Target, a DUF5666 domain-containing protein from Verrucomicrobiae (possibly a single domain of it): MKKLIALAAALMVANASYAGCGLKVPVSGEVKAYSAEKKELTVGTTAVTLAATVKITDAQGKEVKAADLVGKKVTVSTDKHNKKGESVAIQK

Starting antibody Fv, heavy and light variable domains: VH: EVQLVESGGGLVQPGGSLRLSCAASGFYISKDFIHWVRQAPGKGLEWVASIYDKNGFTSYADSVKGRFTISADTSKNTAYLQMNSLRAEDTAVYYCARNPVLEKNGIIYLANYFDYWGQGTLVTVSS VL: DIQMTQSPSSLSASVGDRVTITCRASQSIDSFLAWYQQKPGKAPKLLIYSANKLQSGVPSRFSGSRSGTDFTLTISSLQPEDFATYYCQQQFNYPYTFGQGTKVEIK

Co-folded model of the target and the binder:
């Protein structure tokens, strides 16, 4: 009973630290390219695959299309675990 | 043929305002980036502002932010630079330039060059 | 901000000379560098883009190269119409910055 609880707690801490920590990794810079086929946004030299549920907004919070991001300064919030872009915001 | 023509330059006192125009022909300004670049007498080139009118995107150099406003009127195919609270260091020739948005192999990207420039318009800020 | 350090500030050369102008970026800009020519009273004219690609209509005596953050514009045999000021520009990230220019004069 104690060994099972301790092992489950250790696995939950490891899983929480890696899979479920909810950490976001920002990628900021100018958008250089967009591929609709790959759902891939190139920010500076970093290629970011966008999540299917991605939210893309202008500086006022209005929704914009990924294809219209090219040449704009953005911040992409990526999930640390799966590396996908979950939101893209045009910088003020 | 692609052309850009600036106008609206002149002599103005410090604290004054001017509005520059950049009239485009041979392409639609709504499809590309337009930049303003200035050059003080005997000095180098300085990027000032950018517009991509499709989504109302604008960006400004820190030296002009809050004082200058870039805009566009697609019905006249013309970009504008409204310059307020002018200072002596704003004295320069002001150019507008085209920066094309391109597509190749299904990938949309901003070109890394300004391919067409206007002739420039002189703004002198002096007492 | 990315600084572009251009050298020399000026040079004197004769028709037929090989001219080399250098530009160094303060950080990596990949190949997002353009070269412009500007004659007195005129707007800049694009010569080279993407560090080494010749713009349409530009004579083949102009060439560009990159080694890391160092970029070079070469005029293989200087012509009378090439006496001008030359600028590099990075377009990797805002603000888009220019070198201070290199004036090429008749010797």
């Amino acid at each position: 009973m104690k060994k099972l609880i301790a092992l489950a707690a250790a696995l939950m801490v490891a899983n929480a630290s890696y899979a479920g920590c909810g950490l976001k990794v920002p990628v900021s810079g100018e958008v250089k390219a967009y591929s609709a086929e790959k759902k891939e946004l190139t920010v500076g030299t970093t290629a970011v695959t966008l999540a299917a549920t991605v939210k893309i907004t202008d500086a006022q919070g209005k929704e914009v299309k990924a294809a219209d991001l090219v040449g704009k300064k953005v911040t992409v919030s990526t999930d640390k675990h799966n590396k996908k872009g979950e939101s893209v915001a045009i910088q003020k | 043929e692609v052309q850009l023509v600036e106008s609206g330059g002149g002599l103005v006192q410090p604290g004054g305002s001017l509005r520059l125009s950049c009239a485009a022909s041979g392409f639609y300004i709504s499809k590309d980036f337009i930049h303003w670049v200035r050059q003080a007498p005997g000095k180098g080139l300085e990027w000032v502002a950018s517009i991509y009118d499709k989504n109302g995107f604008t960006s400004y150099a820190d030296s002009v932010k809050g004082r200058f406003t870039i805009s566009a009127d697609t019905s006249k195919n013309t970009a504008y630079l409204q310059m307020n609270s002018l200072r002596a260091e704003d004295t320069a020739v002001y150019y507008c330039a085209r920066n094309p948005v391109l597509e190749k192999n299904g990938i949309i990207y901003l070109a890394n060059y300004f391919d067409y420039w206007g002739q420039g318009t002189l703004v002198t800020v002096s007492s | 901000d990315i600084q572009m350090t251009q050298s020399p500030s000026s040079l004197s050369a004769s028709v037929g000379d090989r001219v080399t102008i250098t530009c160094r970026a303060s950080q990596s800009i990949d190949s997002f560098l353009a070269w412009y020519q500007q004659k007195p009273g005129k707007a800049p004219k694009l010569l080279i883009y993407s560090a080494n690609k010749l713009q349409s209509g530009v004579p083949s005596r102009f060439s560009g190269s990159r080694s890391g953050t160092d970029f070079t514009l070469t005029i293989s045999s200087l012509q009378p119409e090439d006496f001008a000021t030359y600028y590099c520009q990075q377009q990797f990230n805002y603000p888009y910055t220019f070198g201070q220019g290199t004036k090429v004069e008749i010797k």

The site on the target comprised the strand residues Glu30, Lys32 to Ser35 and Gly71 to Lys73, and the loop residues Ala36, Glu37, Gly44, Thr45 and Ala67 to Val70. Residues labelled heavy or light belong to the antibody and are numbered sequentially along each chain; all others belong to the target. Every structure was modelled, and every effect on binding is a prediction rather than a measurement.

The first design introduced heavy Phe57→His in CDR-H2, where the phenylalanine had rested against Lys72 and Ile90. It ranked higher than the starting Fv and became the current lead. Histidine only grazed Gly71 and Lys72, and heavy Lys54 lost its salt bridge to Asp68, but heavy Asn55 gained hydrogen bonds to Lys72 and to the backbone of Asp68 and Val70. The smaller, more polar ring may have let the loop settle against the target's main chain.

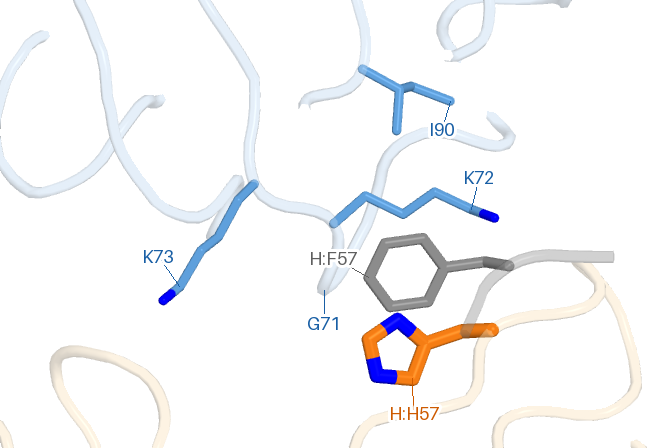
Heavy Phe57→His near Gly71, Lys72 and Ile90, with the old side chain in gray, the new one in orange and target residues in blue. These views use one predicted model apiece and draw its polar contacts as dashes; the discussion ignores those that don't recur across predictions.

Next came heavy Asn55→Tyr + light Phe32→Asp, replacing that hydrogen-bonding asparagine and a CDR-L1 ring that lay against Lys32. The design scored far below the current lead, and no reliable binding pose emerged. Tyrosine may have been too bulky for the asparagine's place, although either change could have been responsible.

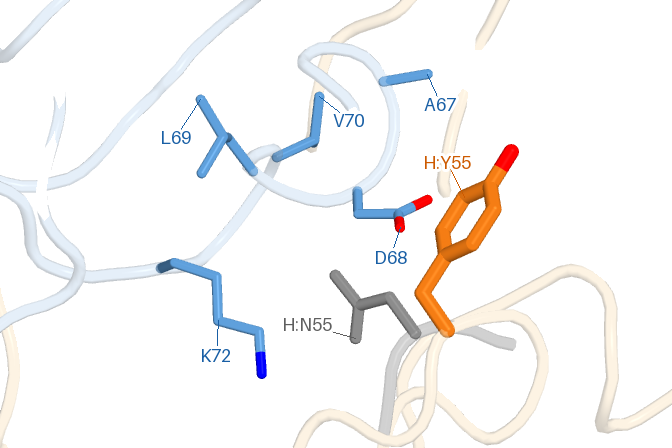
Heavy Asn55→Tyr beside Asp68, Val70 and Lys72.

In heavy Leu110→Trp + light Asp30→Thr, the CDR-H3 leucine had paired with Lys32 backbone to backbone, while the aspartate had touched Thr45. The ranking was essentially unchanged. Both interactions survived, and tryptophan spread over Glu30, Lys32, Val70 and Gly71. Light Tyr94 lost contacts with Glu30 and Lys73, perhaps offsetting the added surface.

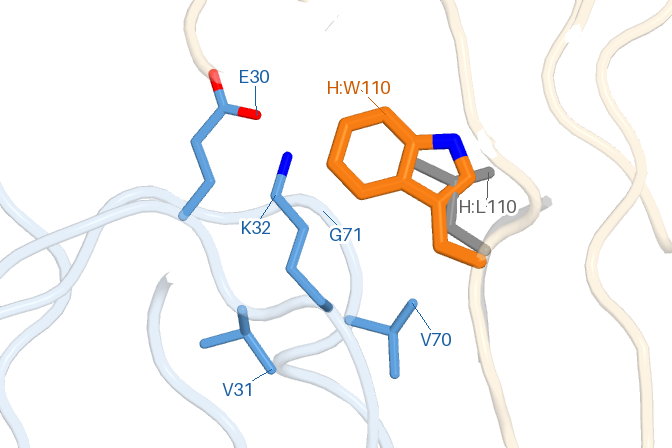
Heavy Leu110→Trp among Glu30, Lys32, Val70 and Gly71.

Heavy Ile107→Leu + light Phe32→Tyr altered residues lying against Ser35 and Lys32, respectively. This design scored level with the current lead. Each replacement kept the same partner, as might be expected of an isomer and of a ring bearing only an extra hydroxyl.

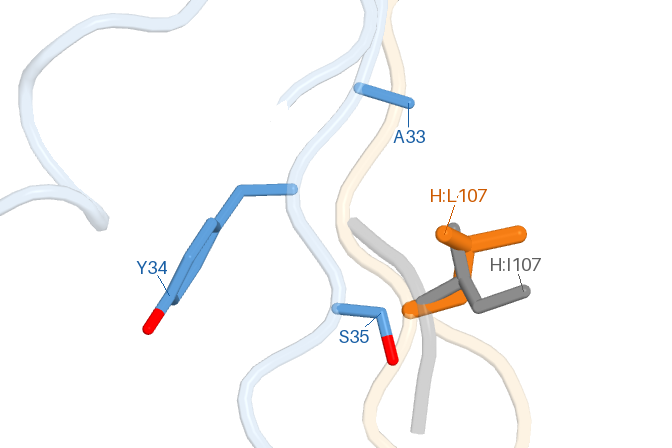
Heavy Ile107→Leu next to Ala33, Tyr34 and Ser35.

Light Asp30→Thr + light Tyr96→Phe combined the change beside Thr45 with one in CDR-L3, where the tyrosine had both touched and hydrogen-bonded to Glu30. The pair was computed to be strongly unfavorable. Both new residues made only marginal contact, and light Tyr94 lost its backbone hydrogen bonds to Glu30 and Lys73. Since the threonine had been tolerated in another pairing, suspicion fell on the missing hydroxyl, a good donor for a carboxylate.

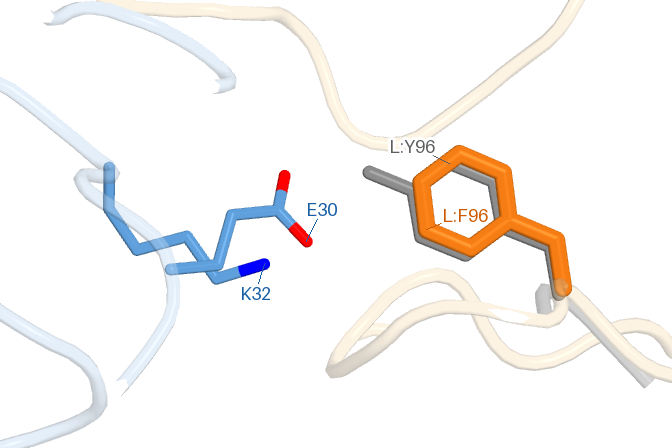
Light Tyr96→Phe near Glu30 and Lys32.

Light Gln91→Leu + light Tyr94→Thr also concerned CDR-L3. The glutamine's backbone had bonded to Lys32, and the tyrosine had lain against Glu30 and Lys73, bonding to both through its backbone. The design scored above the current lead and replaced it. The backbone bonds persisted, threonine added a side-chain hydrogen bond to Lys73, and heavy His57 moved against Lys72. A compact polar residue may have suited this charged patch, but the two contributions could not be separated.

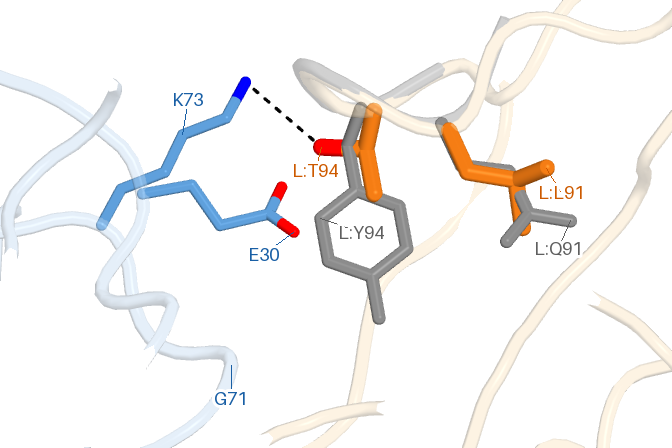
Light Tyr94→Thr + light Gln91→Leu with Glu30, Gly71 and Lys73.

On that background, light Phe32→Arg + light Thr94→Gly removed the ring against Lys32 and the hydroxyl bonded to Lys73. The result was computed to be about neutral. Arginine still lay along Lys32 despite their like charges, and glycine preserved the backbone bonds to Glu30 and Lys73. Position 94 therefore seemed to depend more on its main chain than on the hydroxyl.

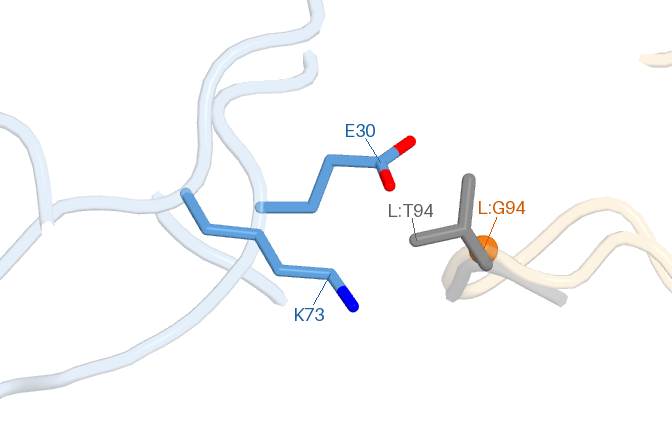
Light Thr94→Gly beside Glu30 and Lys73.

Heavy His57→Phe + light Thr94→Leu restored the original ring in place of the histidine touching Lys72, and again replaced the threonine bonded to Lys73. It ranked lower. Phenylalanine still reached Lys72 and leucine kept the backbone bonds, but the side-chain bond to Lys73 disappeared, as did that from heavy Asn55 to Val70. Given the first design and the tolerance of glycine, the returning phenylalanine was a plausible cause, though leucine's bulk may have contributed.

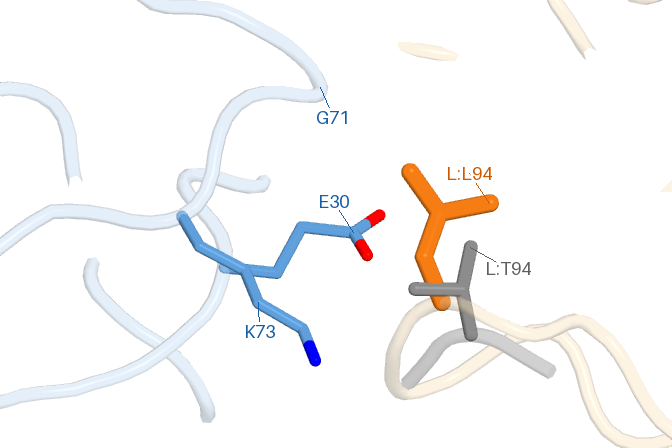
Light Thr94→Leu near Glu30, Gly71 and Lys73.

The following design was heavy Tyr109→Met + light Asn93→Ile. The tyrosine had covered Ala33, whereas the asparagine had only brushed Glu30 and Lys32. Together the changes were expected to help, and this became the current lead. Methionine retained Ala33, and isoleucine met Lys73, presumably along its aliphatic stem. Heavy Gly106 also gained a main-chain hydrogen bond with Ala36, heavy Ile108 reached Ala67, and heavy Phe33 reached Val70. CDR-H3 appeared to sit more closely, although neither change could be credited alone.

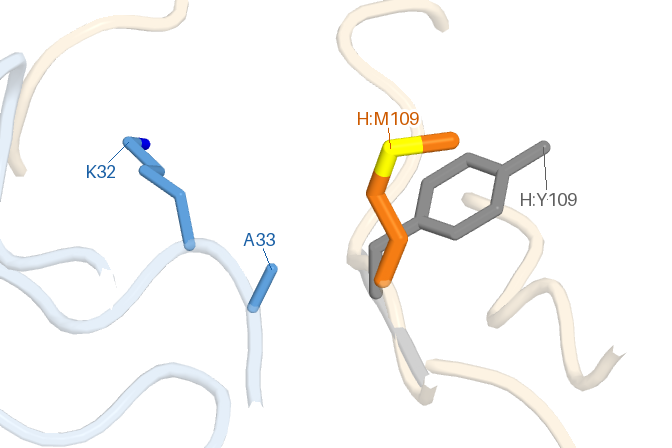
Heavy Tyr109→Met beside Lys32 and Ala33.

Heavy Asn112→Thr + light Tyr96→Phe paired a CDR-H3 residue that had no persistent target contact with the tyrosine bonded to Glu30. This combination was expected to hurt. Threonine likewise stayed clear of the target, while phenylalanine touched Glu30 without being able to hydrogen-bond to it, again pointing to the hydroxyl.

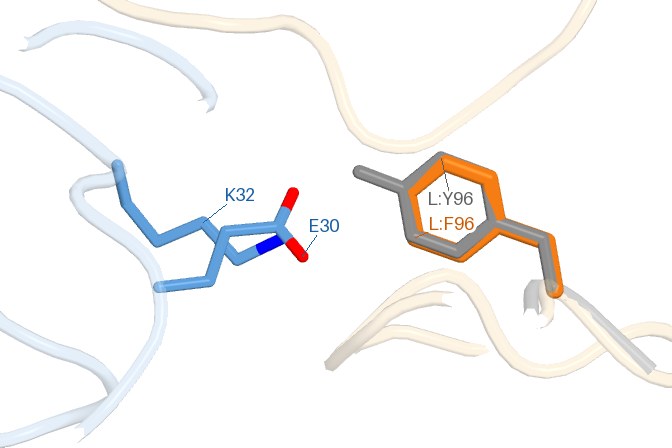
Light Tyr96→Phe with Glu30 and Lys32.

Heavy Asn112→Thr was then made alone, at the same non-contacting position. It ranked alongside the current lead, and still formed no lasting contact. The preceding loss was thus most reasonably assigned to light Tyr96→Phe.

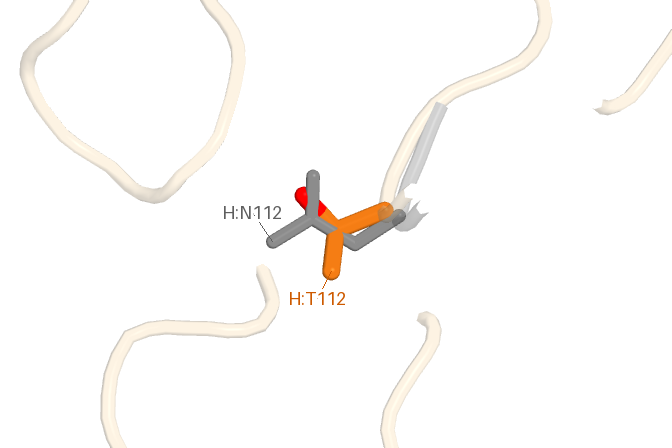
Heavy Asn112→Thr, with no target residue near enough to be drawn.

Heavy Ile107→Leu was also examined singly, at the position adjoining Ser35. No appreciable difference was computed. Leucine took over the contact, suggesting that the branching of this side chain mattered little.

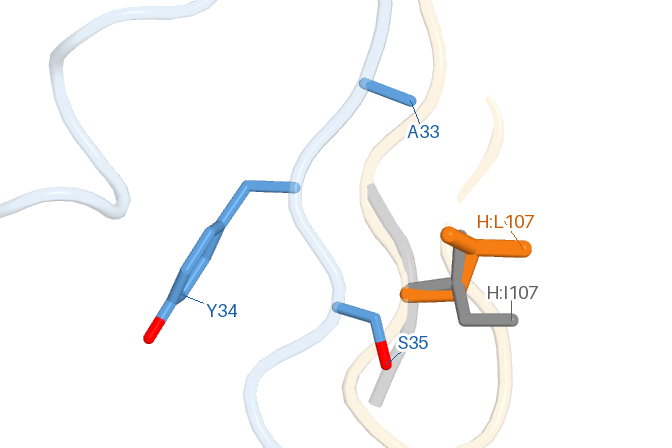
Heavy Ile107→Leu alongside Ala33, Tyr34 and Ser35.

Heavy Leu110→Thr placed a smaller, polar residue where leucine had shared a main-chain hydrogen bond with Lys32. It was expected neither to help nor to hurt. The bond, which needs no particular side chain, remained, and heavy Ile108 exchanged its contact with Ala67 for one with Tyr34.

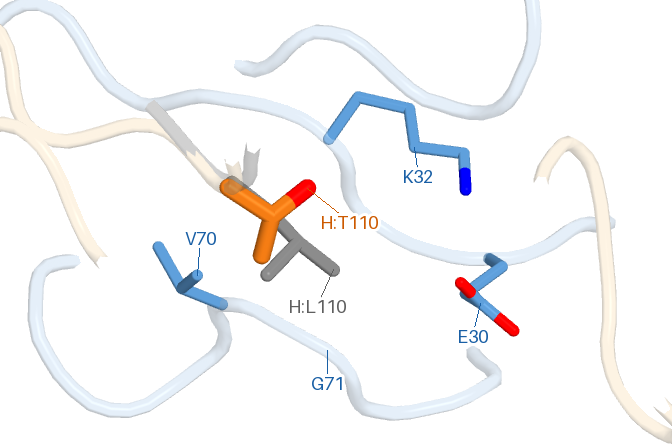
Heavy Leu110→Thr near Glu30, Lys32, Val70 and Gly71.

In CDR-H2, heavy Tyr52→Phe removed the hydroxyl from a ring that only skimmed Val70. The design held about the same rank. Phenylalanine was equally peripheral, and this hydroxyl, unlike that of light Tyr96, had apparently had no target partner to lose.

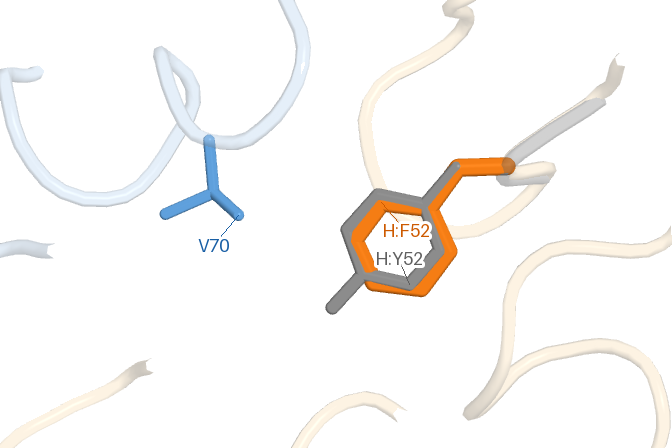
Heavy Tyr52→Phe next to Val70.

Heavy Asn55→Ser + light Tyr96→Val shortened the residue bonded to Asp68, Val70 and Lys72 and the one bonded to Glu30. It scored below the current lead. Serine kept only a contact with Asp68, valine no longer engaged the target, and light Thr94 lost its side-chain bond to Lys73. Both replacements were probably too short to stand in for the original polar groups, but their shares of the loss were unresolved.

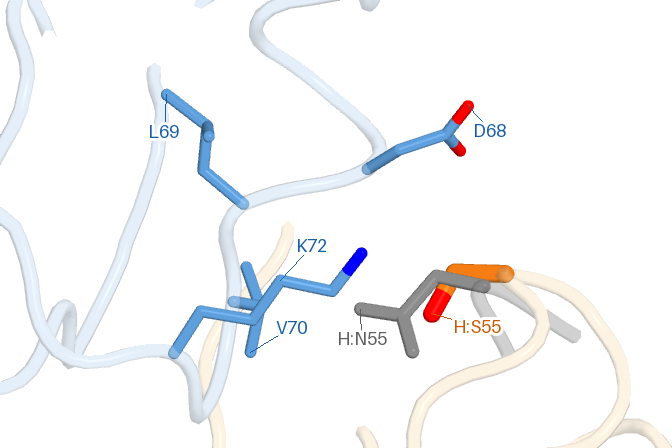
Heavy Asn55→Ser near Asp68, Val70 and Lys72.

Heavy Ile107→Leu + light Phe92→Leu joined the change at Ser35 to one at a residue that had rested on Gly44 and Thr45 and bonded to Lys32 through its backbone. The design ranked much like the current lead. Ser35 remained in contact, light Leu92 kept Gly44 and the backbone bond but lost Thr45, and light Ile93 gained Glu30. The full aromatic ring seemed dispensable.

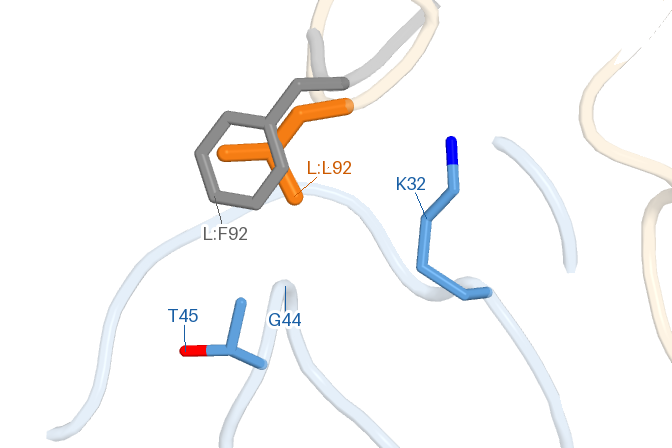
Light Phe92→Leu with Lys32, Gly44 and Thr45.

Light Ile93→Thr altered the residue lying against Lys73. Its computed effect was negligible. Threonine made only glancing contact with Glu30, Lys32 and Lys73, and heavy Ile108 shifted from Ala67 to Tyr34. The isoleucine's hydrophobic contact thus appeared unnecessary for retaining the earlier gain.

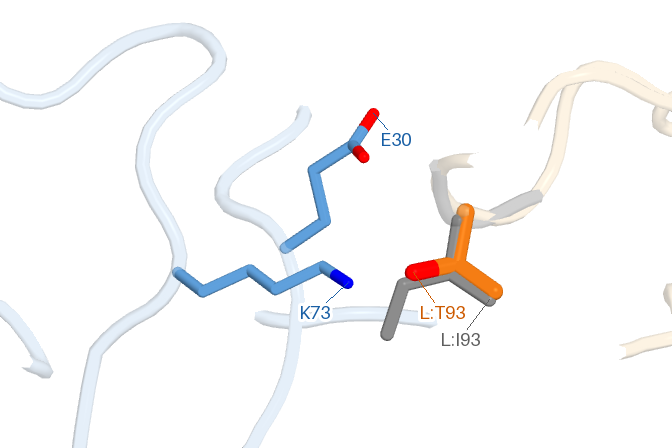
Light Ile93→Thr near Glu30 and Lys73.

Heavy Leu110→Ile returned to the residue whose backbone paired with Lys32. It scored on a par with the current lead. Isoleucine kept that bond and added contacts with Lys32 and Val70, but heavy Gly106 lost its bond to Ala36, and heavy Ile108 lost Ala67 and Val70. As with tryptophan, local gains may have been cancelled nearby.

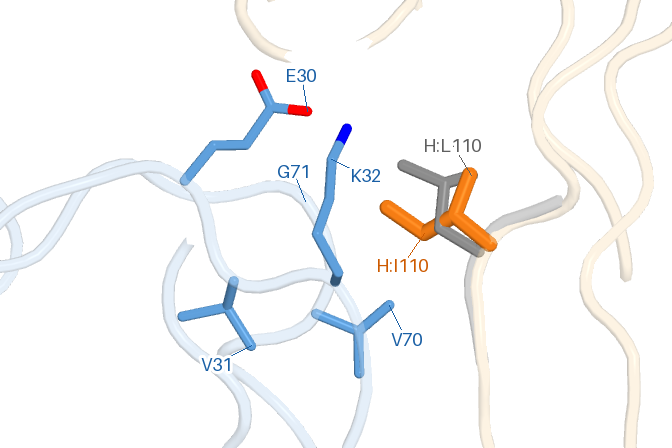
Heavy Leu110→Ile among Glu30, Lys32, Val70 and Gly71.

The best design overall carried heavy Phe57→His + heavy Tyr109→Met + light Gln91→Leu + light Asn93→Ile + light Tyr94→Thr. It ranked far higher than the starting Fv, and its interface was predicted with confidence.

Final sequence: VH: EVQLVESGGGLVQPGGSLRLSCAASGFYISKDFIHWVRQAPGKGLEWVASIYDKNGHTSYADSVKGRFTISADTSKNTAYLQMNSLRAEDTAVYYCARNPVLEKNGIIMLANYFDYWGQGTLVTVSS VL: DIQMTQSPSSLSASVGDRVTITCRASQSIDSFLAWYQQKPGKAPKLLIYSANKLQSGVPSRFSGSRSGTDFTLTISSLQPEDFATYYCQQLFITPYTFGQGTKVEIK

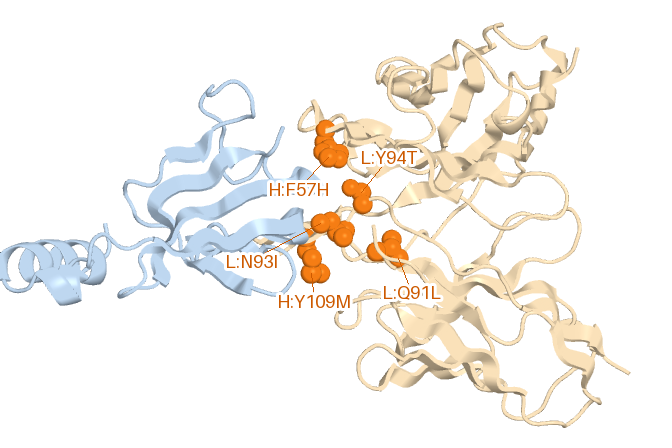
The final complex, with the target in pale blue, the antibody in pale orange and side chains differing from the start as orange spheres.

Taken together, the predictions favored a binder built around main-chain hydrogen bonds. Heavy Gly106, Ile108 and Leu110 paired with the backbone of Ala36, Tyr34 and Lys32, while the backbone of light positions 91, 92 and 94 engaged Lys32, Glu30 and Lys73. Side chains were often interchangeable around this frame, notably at heavy 107 and 110 and light 32, 92 and 93, and extra contact area there brought no predicted benefit. Nonpolar cover came from heavy Phe33 and Ile108 at Val70, and from heavy Met109 at Ala33.

The sharper preferences were polar. The models favored tyrosine at light 96 to donate a hydrogen bond to Glu30, histidine over phenylalanine at heavy 57, and, less certainly, asparagine at heavy 55 to bond with the backbone of Asp68 and Val70. A small residue appeared to suit light 94. The clearest change to avoid was removal of the light Tyr96 hydroxyl. Replacing heavy Asn55, or introducing aspartate at light 32 or leucine at light 94, also warranted caution, although these were seen only in unfavorable pairs.